# Shaping a nanobody interface on the bacterial RNase P protein

The starting design is a nanobody that lies across a helix and the neighbouring strands of its target, the protein component of bacterial ribonuclease P.

Target: MKETYGPRERIRNKRDFLILFKEGKRYKDKYFNLIYLPNNLDFSRMAVIVSKKVGNAVARNKMKRWVRDLFRRNKEHLKHDLDILIIIKEEIQETSWKILRDNYLRAVKSIGKEQS

Starting nanobody: EVQLVESGGGVVQPGGSLRLSCAASGFIYSDTLDSWVRQAPGKGPEWVSSILEAIGILMYADSVKGRFTISRDNSKNTLYLQMNSLRPEDTALYYCAKDDLDYFEGVRSSQGTLVTVSS

Folding the sequences together gives this model.
Amino acid sequence: MKETYGPRERIRNKRDFLILFKEGKRYKDKYFNLIYLPNNLDFSRMAVIVSKKVGNAVARNKMKRWVRDLFRRNKEHLKHDLDILIIIKEEIQETSWKILRDNYLRAVKSIGKEQS
Amino acid sequence: EVQLVESGGGVVQPGGSLRLSCAASGFIYSDTLDSWVRQAPGKGPEWVSSILEAIGILMYADSVKGRFTISRDNSKNTLYLQMNSLRPEDTALYYCAKDDLDYFEGVRSSQGTLVTVSS
């Protein structure tokens, strides 16, 4: 799998977000939540929100970069082409990279096992 | 416990304007998808508009585009719906709904405020 996060791999269309919120499946984790829904594309798309309670703008942008890296490097575990909204909900200073990575891997492997 | 209280409904002539408010009482410190929903007499619920500022979403049903504006004042924990150029078909019970994205503990809805558009 290519380790990219290009413009077409970003969820940007407002209607696609609305459908995702209304029809998407939800996955709850301690550090993040996911809302996800199969798409009709040949690739997965992602958007990330960092909760306002996580920290200031610098901290939230750092978390966005970490999540984008996790998406790029772990696409093979998303065996169905999915639209995924990732919501980071824990304060950044209590979360290490390894813990976030391990929890993300568990989540994407779990949702990748679901049959369409 | 968080409660949602809406206001601003009433009777107005066609072409008129109303501003609905939905105030959250209690502490809310999370990202929410906020929506307005209406229910006309004898009909099912109809989605009107949604806002999620974190990703720049402002969405409207086709029936209200250009006439209604959703907004939020975070300092007052209040959601607004500005309704202009009102038509008789806009007559409905209007209520707000908040979907908490941080906790996934379900959607909270207000009881509603009646808007009547009649000549």

Every structure here, and the effect of every mutation, is computed rather than measured. Numbering runs sequentially along each chain, not by an antibody scheme.

The binder's Leu33, Trp47 and CDR2 loop cover a hydrophobic patch formed by target Phe17, Leu18, Phe21 and Ile49. In CDR3, binder residues 101 to 103 make backbone hydrogen bonds to target Asn33 and Lys28, flanked by a salt bridge from binder Asp99 and the ring of binder Phe104.

## CDR1 and the CDR3 contacts along the strands

The mutant with aspartate in place of Tyr29, isoleucine in place of Asp31 and tyrosine in place of Leu52 is predicted to be less able to bind. Asp29 gains a backbone hydrogen bond to target Ser51, and Tyr52 still meets target Phe21. Position 31 trades hydrogen bonds with target Ser51 and Lys52 for packing against Ile49 and Ser51. No single culprit stands out, and the starting sequence remains the working design.

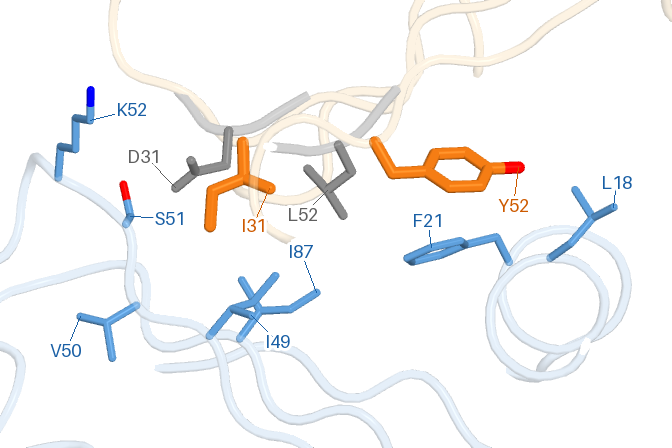
Isoleucine in place of Asp31 and tyrosine in place of Leu52 near target Phe21, Ile49 and Ser51, with old side chains gray, new ones orange and target residues blue. In every panel, a dashed line is a polar contact in that particular model; the text follows the consensus of the predictions, so the two can differ.

The expected effect on affinity of glutamine in place of Ile57 and alanine in place of Asp102 is detrimental. Ala102 keeps the backbone bond to target Asn33 but loses Ser51, Lys53 and Lys89. Gln57 still touches target Phe17, though a polar amide probably suits that ring less well than isoleucine does. Either mutation could be responsible.

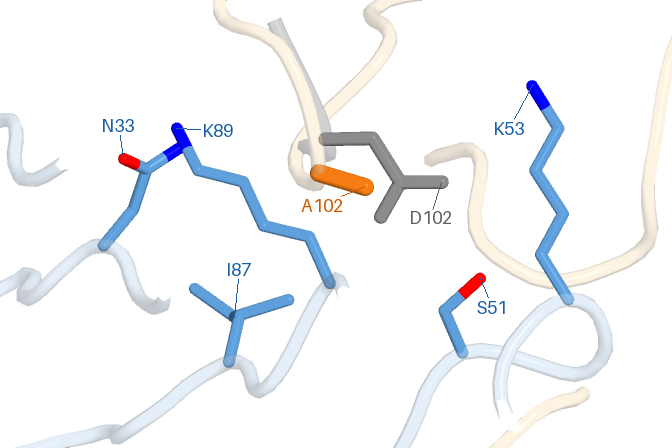
Alanine in place of Asp102, with target Asn33, Ser51, Lys53 and Lys89.

As I read the prediction, tryptophan in place of Tyr29 with asparagine in place of Asp102 is a non-event for binding, so neither is kept. Tyr29 only grazes target Lys53, and tryptophan finds no lasting partner. Asn102 gives up target Ser51 and Lys53 but makes backbone bonds to Asn33 and Lys89, suggesting that the negative charge here is dispensable.

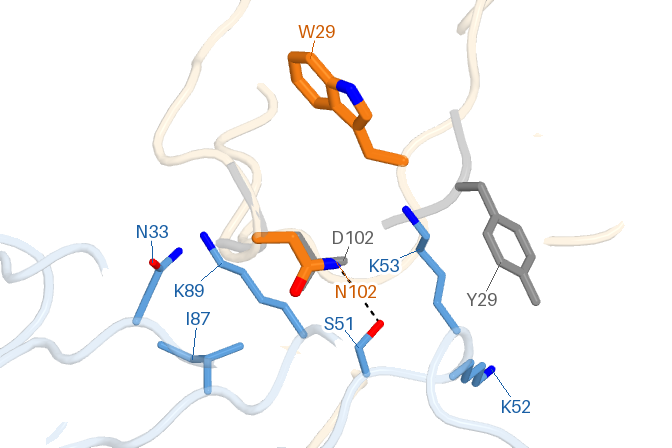
Asparagine in place of Asp102 and tryptophan in place of Tyr29, with target Asn33, Lys53 and Lys89.

Leucine in place of Ile55, glycine in place of Phe104 and aspartate in place of Glu105 are expected to leave the nanobody less able to bind. Leu55 keeps the same partners, and Asp105 gains a salt bridge to target Lys28. The likely cost is the Phe104 ring, which lies against target Arg26, Tyr27, Asn33, Leu34, Ile35 and Ile87, a surface glycine can hardly reach.

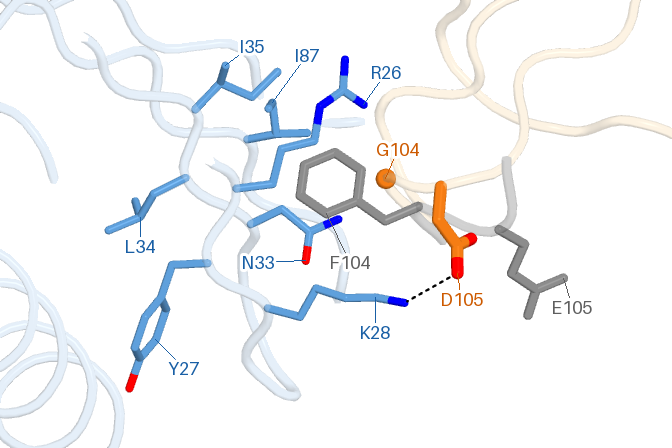
Glycine in place of Phe104 and aspartate in place of Glu105, with target Arg26, Lys28 and Ile35.

## CDR2 and its neighbours

The predicted effect of aspartate in place of Glu53, lysine in place of Ala54 and glycine in place of Tyr103 is strongly detrimental. The mutant cannot be placed reliably, so only the old contacts offer clues. Lysine puts a long, charged chain where alanine meets target Ile49, while glycine removes the side chain that bonds to target Lys53 and may loosen CDR3.

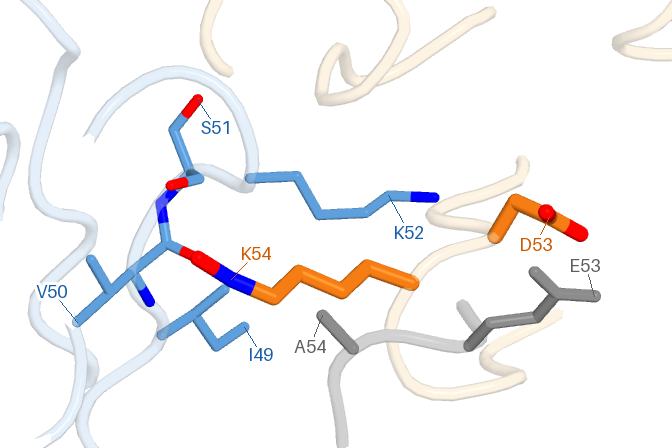
Lysine in place of Ala54 and aspartate in place of Glu53, with target Ile49 and Lys52.

I read proline in place of Ala54 with aspartate in place of Leu101 as a large predicted loss for binding. No dependable binding mode emerges. Leu101 normally rests on target Phe21, where a carboxylate would probably be costly to bury, and proline may distort CDR2 beside target Ile49.

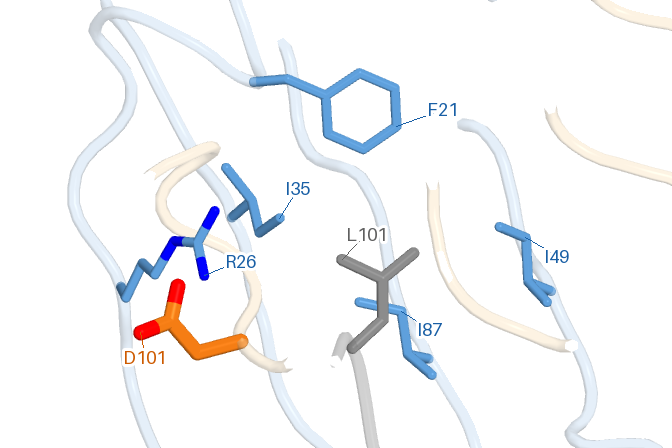
Aspartate in place of Leu101, overlaid on the working design's pose, with target Phe21, Arg26 and Ile87.

The mutant with tryptophan in place of Ile57, tyrosine in place of Leu58 and glutamate in place of Met59 is predicted to be better able to bind. Where Ile57 reaches only target Phe17, Trp57 spreads over Lys14, Phe17, Leu18 and Phe21 and hydrogen bonds to the Lys14 backbone. Tyr58 turns a glancing touch on target Lys14 into packing and a hydrogen bond, while Glu59 only brushes the helix. Fuller coverage of that helix plausibly explains the gain, and all three mutations enter the working design.

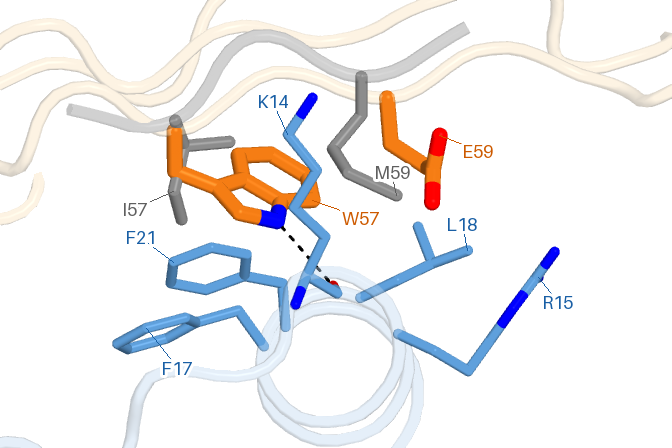
Tryptophan in place of Ile57 and glutamate in place of Met59, with target Lys14, Arg15, Phe17 and Leu18.

## CDR3 and the surrounding patch

For phenylalanine in place of Leu33, leucine in place of Asp99 and proline in place of Phe104, the computed effect on affinity is severely detrimental. The mutant's placement is uncertain. It gives up both the charge that pairs with target Arg26 and the ring that covers the strands, and the bulkier Phe33 may crowd target Phe21.

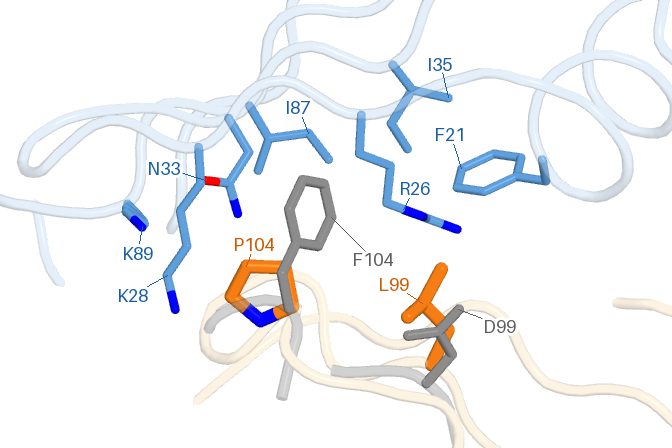
Proline in place of Phe104 and leucine in place of Asp99, with target Arg26, Asn33 and Ile35.

To my eye, tyrosine in place of both Leu52 and Asp102, plus serine in place of Phe104, is a large modelled loss. The nanobody docks differently: Tyr52 leaves target Phe21 for Phe17 and Ile49, and Tyr102 lands around target Tyr5, Arg10 and Ile11. These new contacts probably reflect the loss of the original CDR3 seat, with Ser104 left skimming target Asn61 and Arg68.

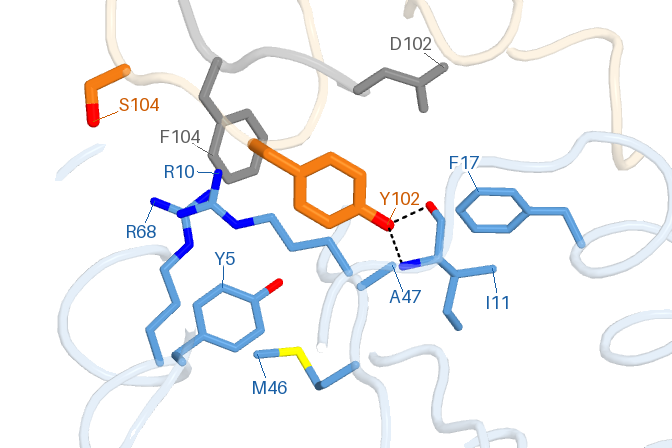
Tyrosine in place of Asp102 and serine in place of Phe104, binders superimposed, with target Tyr5, Ile11 and Arg68.

Threonine in place of Tyr58, phenylalanine in place of Asp102 and glycine in place of Phe104 are expected to weaken binding. Phe102 packs broadly, including on target Ile49, Ile87 and Lys89. That apparently fails to make up for the missing ring at 104, a fainter touch on target Lys14, and binder Tyr103 leaving target Lys28 and Lys53.

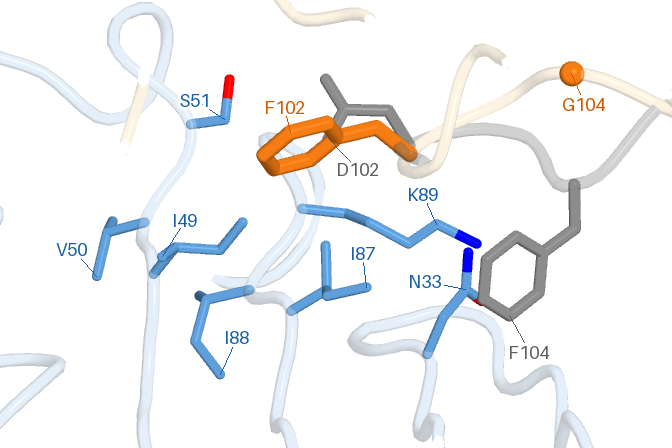
Phenylalanine in place of Asp102 and glycine in place of Phe104, with target Asn33, Ile49 and Ile87.

The predicted effect of isoleucine in place of Tyr58, arginine in place of Leu101 and isoleucine in place of Glu105 is strongly detrimental. There is no trustworthy complex to inspect. Arginine may be unwelcome near the target's hydrophobic residues and its positive Arg26, and Ile58 cannot reproduce the side-chain hydrogen bond to target Lys14.

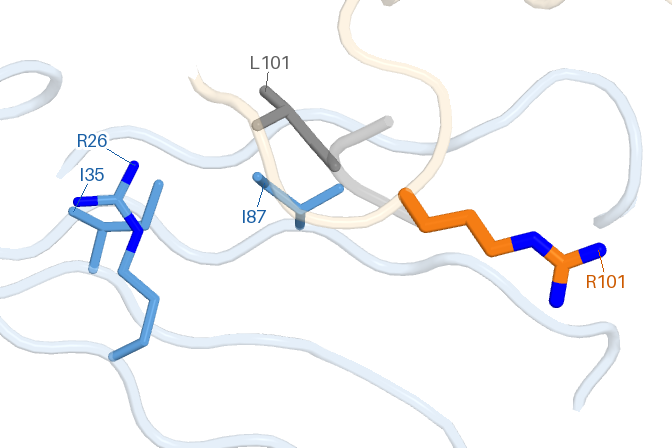
Arginine in place of Leu101, with target Arg26, Ile35 and Ile87.

I take asparagine in place of Leu101, with phenylalanine in place of both Asp102 and Tyr103, to be a large predicted loss. The nanobody finds no convincing position. All three original residues make backbone bonds to the target, and their side chains may help hold the loop in register. The phenylalanines also lack the polar groups that engage target Ser51 and Lys53.

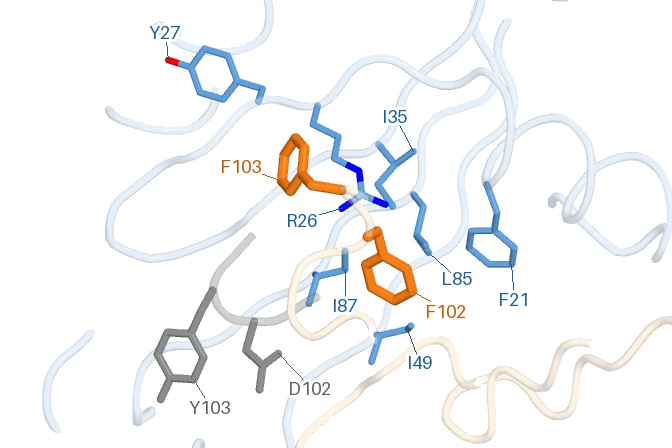
Phenylalanine in place of Asp102 and Tyr103, overlaid on the working design's pose, with target Phe21, Arg26 and Ile35.

The mutant with tyrosine in place of Asp102 and arginine in place of Phe104 is computed to be less able to bind. Arg104 makes no stable contact, perhaps repelled by target Arg26 and Lys28. Tyr102 packs around target Ile87 and Lys89, but the salt bridge to target Lys53 goes, and binder Tyr103 again loses its usual partners.

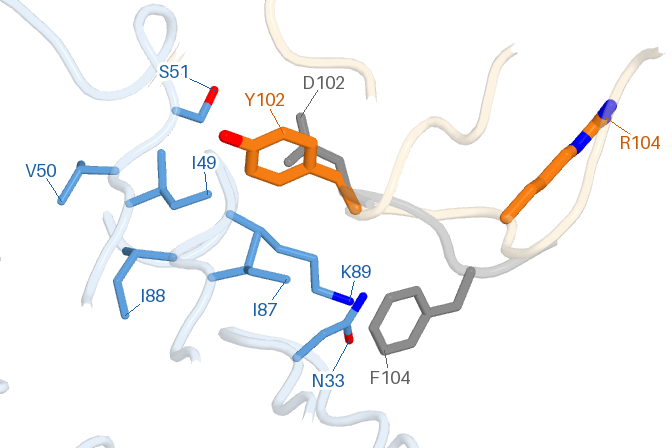
Tyrosine in place of Asp102 and arginine in place of Phe104, with target Asn33, Ile87 and Lys89.

With aspartate in place of Leu52, alanine in place of Tyr58 and asparagine in place of Tyr103, the expected effect on affinity is severely detrimental. The bound arrangement is unresolved. Plausible causes are a charge where leucine meets target Phe21, and the removal of the tyrosines that reach target Lys14 and Lys53.

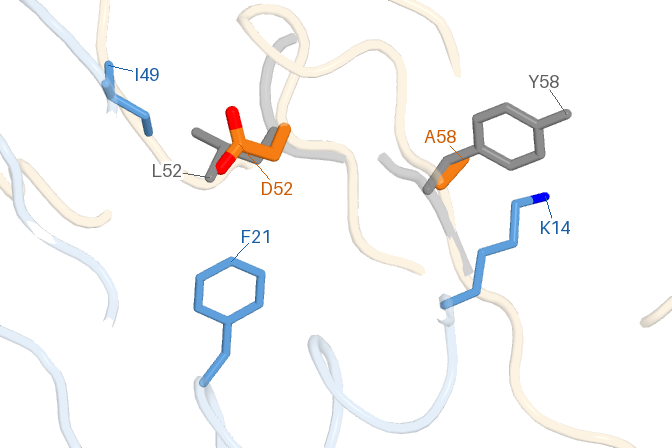
Aspartate in place of Leu52 and alanine in place of Tyr58, overlaid on the working design's pose, with target Lys14, Phe21 and Ile49.

The way I see the prediction, valine in place of both Leu52 and Asp102 leaves binding about where it is, and the working design stays unchanged. Val52 preserves the hydrophobic contact with target Phe21. Val102 loses target Ser51 and Lys53 but keeps the backbone bonds to Asn33 and Lys89, again suggesting that charge matters little here.

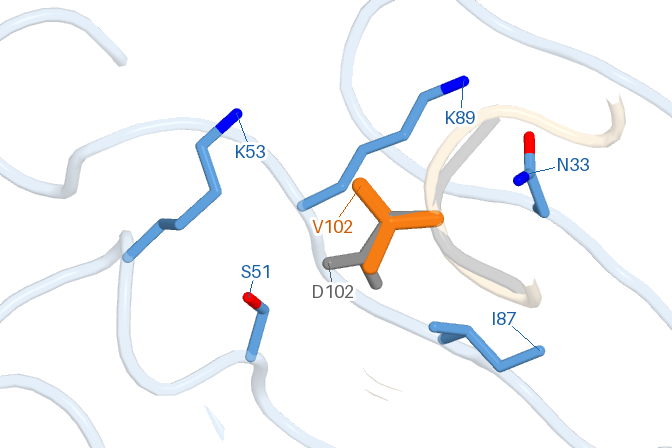
Valine in place of Asp102, with target Asn33, Ser51, Lys53 and Lys89.

## The helix face and the CDR3 flank

Leucine in place of Trp57 with arginine in place of Glu105 is predicted to leave the nanobody better able to bind, and both join the working design. Leu57 covers less than tryptophan, just target Lys14 and Leu18, but binder Glu59 now settles against target Leu18 and binder Leu101 against target Phe21. The smaller residue may let these seat better. Position 105 has no steady partner before or after, so the contacts leave the source of the gain unclear.

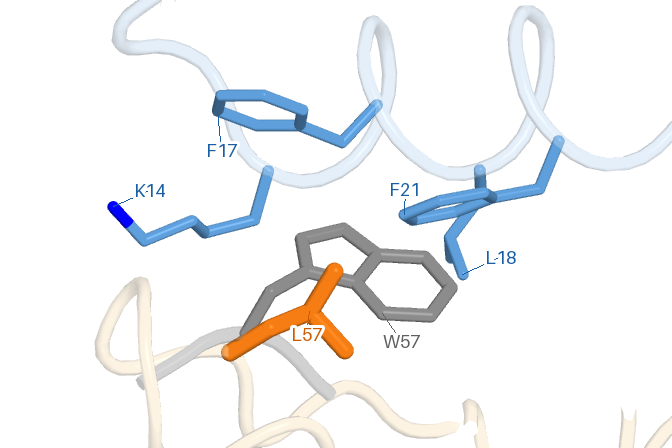
Leucine in place of Trp57, with target Lys14, Phe17, Leu18 and Phe21.

The modelled effect of aspartate in place of Leu101, leucine in place of Asp102 and glycine in place of Phe104 is strongly detrimental. The binder slides: position 101 leaves target Phe21 for salt bridges with Arg26 and Lys28, while Leu102 takes over the surface vacated by Phe104. New ion pairs apparently cannot replace the original packing and the lost bonds from binder Tyr103.

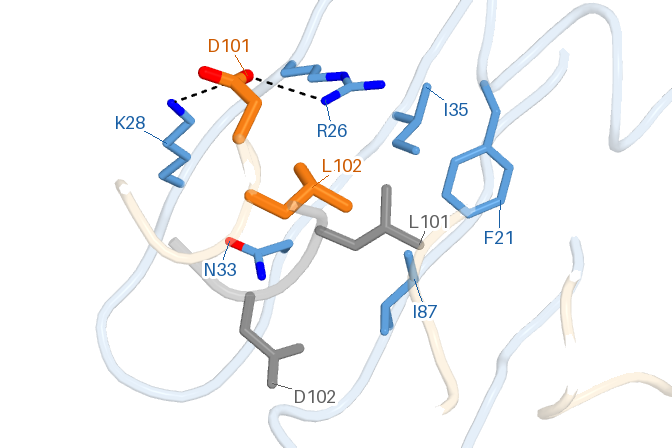
Leucine in place of Asp102 and aspartate in place of Leu101, binders superimposed, with target Phe21, Arg26 and Lys28.

I count tryptophan in place of Glu59, valine in place of Leu101 and glutamine in place of Asp102 as a large predicted loss. Trp59 packs along the helix but forfeits the salt bridge to target Arg15, and binder Tyr103 loses its backbone bond to target Lys28. Yet Val101 still meets target Phe21 and Gln102 keeps aspartate's hydrogen bonds, so the contacts only partly explain so steep a drop.

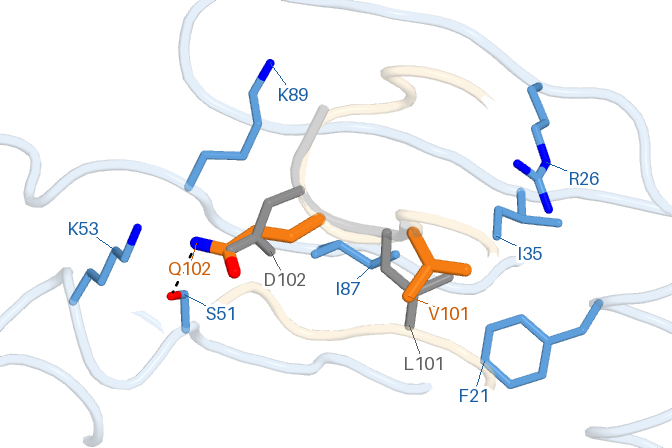
Glutamine in place of Asp102 and valine in place of Leu101, with target Phe21, Ser51 and Ile87.

The mutant with glycine in place of Glu59 and tryptophan in place of Asp99 is expected to bind less well. It loses the salt bridges to target Arg15 and Arg26. Trp99 lies against target Phe21, Arg26 and Ile35 but seems to displace binder Leu101 from Phe21, so its extra packing probably comes at a price.

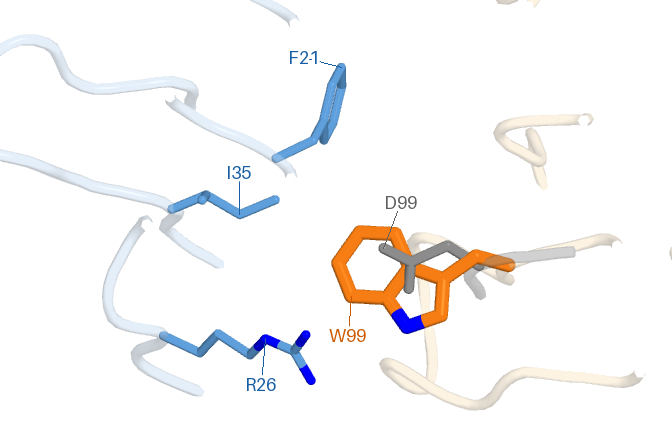
Tryptophan in place of Asp99, with target Phe21, Arg26 and Ile35.

## The whole interface

The best design has leucine in place of Ile57, tyrosine in place of Leu58, glutamate in place of Met59 and arginine in place of Glu105. It is predicted to bind far better than the start, with a confidently modelled interface.

Final nanobody: EVQLVESGGGVVQPGGSLRLSCAASGFIYSDTLDSWVRQAPGKGPEWVSSILEAIGLYEYADSVKGRFTISRDNSKNTLYLQMNSLRPEDTALYYCAKDDLDYFRGVRSSQGTLVTVSS

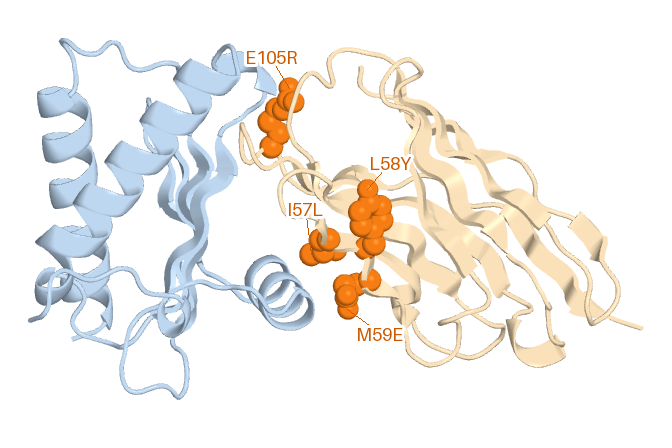
The final complex, with the target pale blue, the binder pale orange and side chains that differ from the start as orange spheres.

Along the target's strands, the predictions favor a CDR3 that keeps its backbone bonds to target Asn33 and Lys28. That loop does best with an acid at 99 for target Arg26, leucine at 101 for target Phe21, tyrosine at 103 for target Lys53 and phenylalanine at 104 over target Ile35. Every mutant altering these positions fares worse, although none changes one alone. Binder position 102 accepts asparagine or valine, while aromatics there appear only in poorer mutants.

Along the helix, the predictions favor aliphatic side chains at binder positions 52 and 57, tyrosine at 58, and acids at 59 and 62 facing target Arg15. They argue against charges at 52, 54 or 101, glycine at 103 or 104, and added bulk that sacrifices the salt bridges to the target's arginines.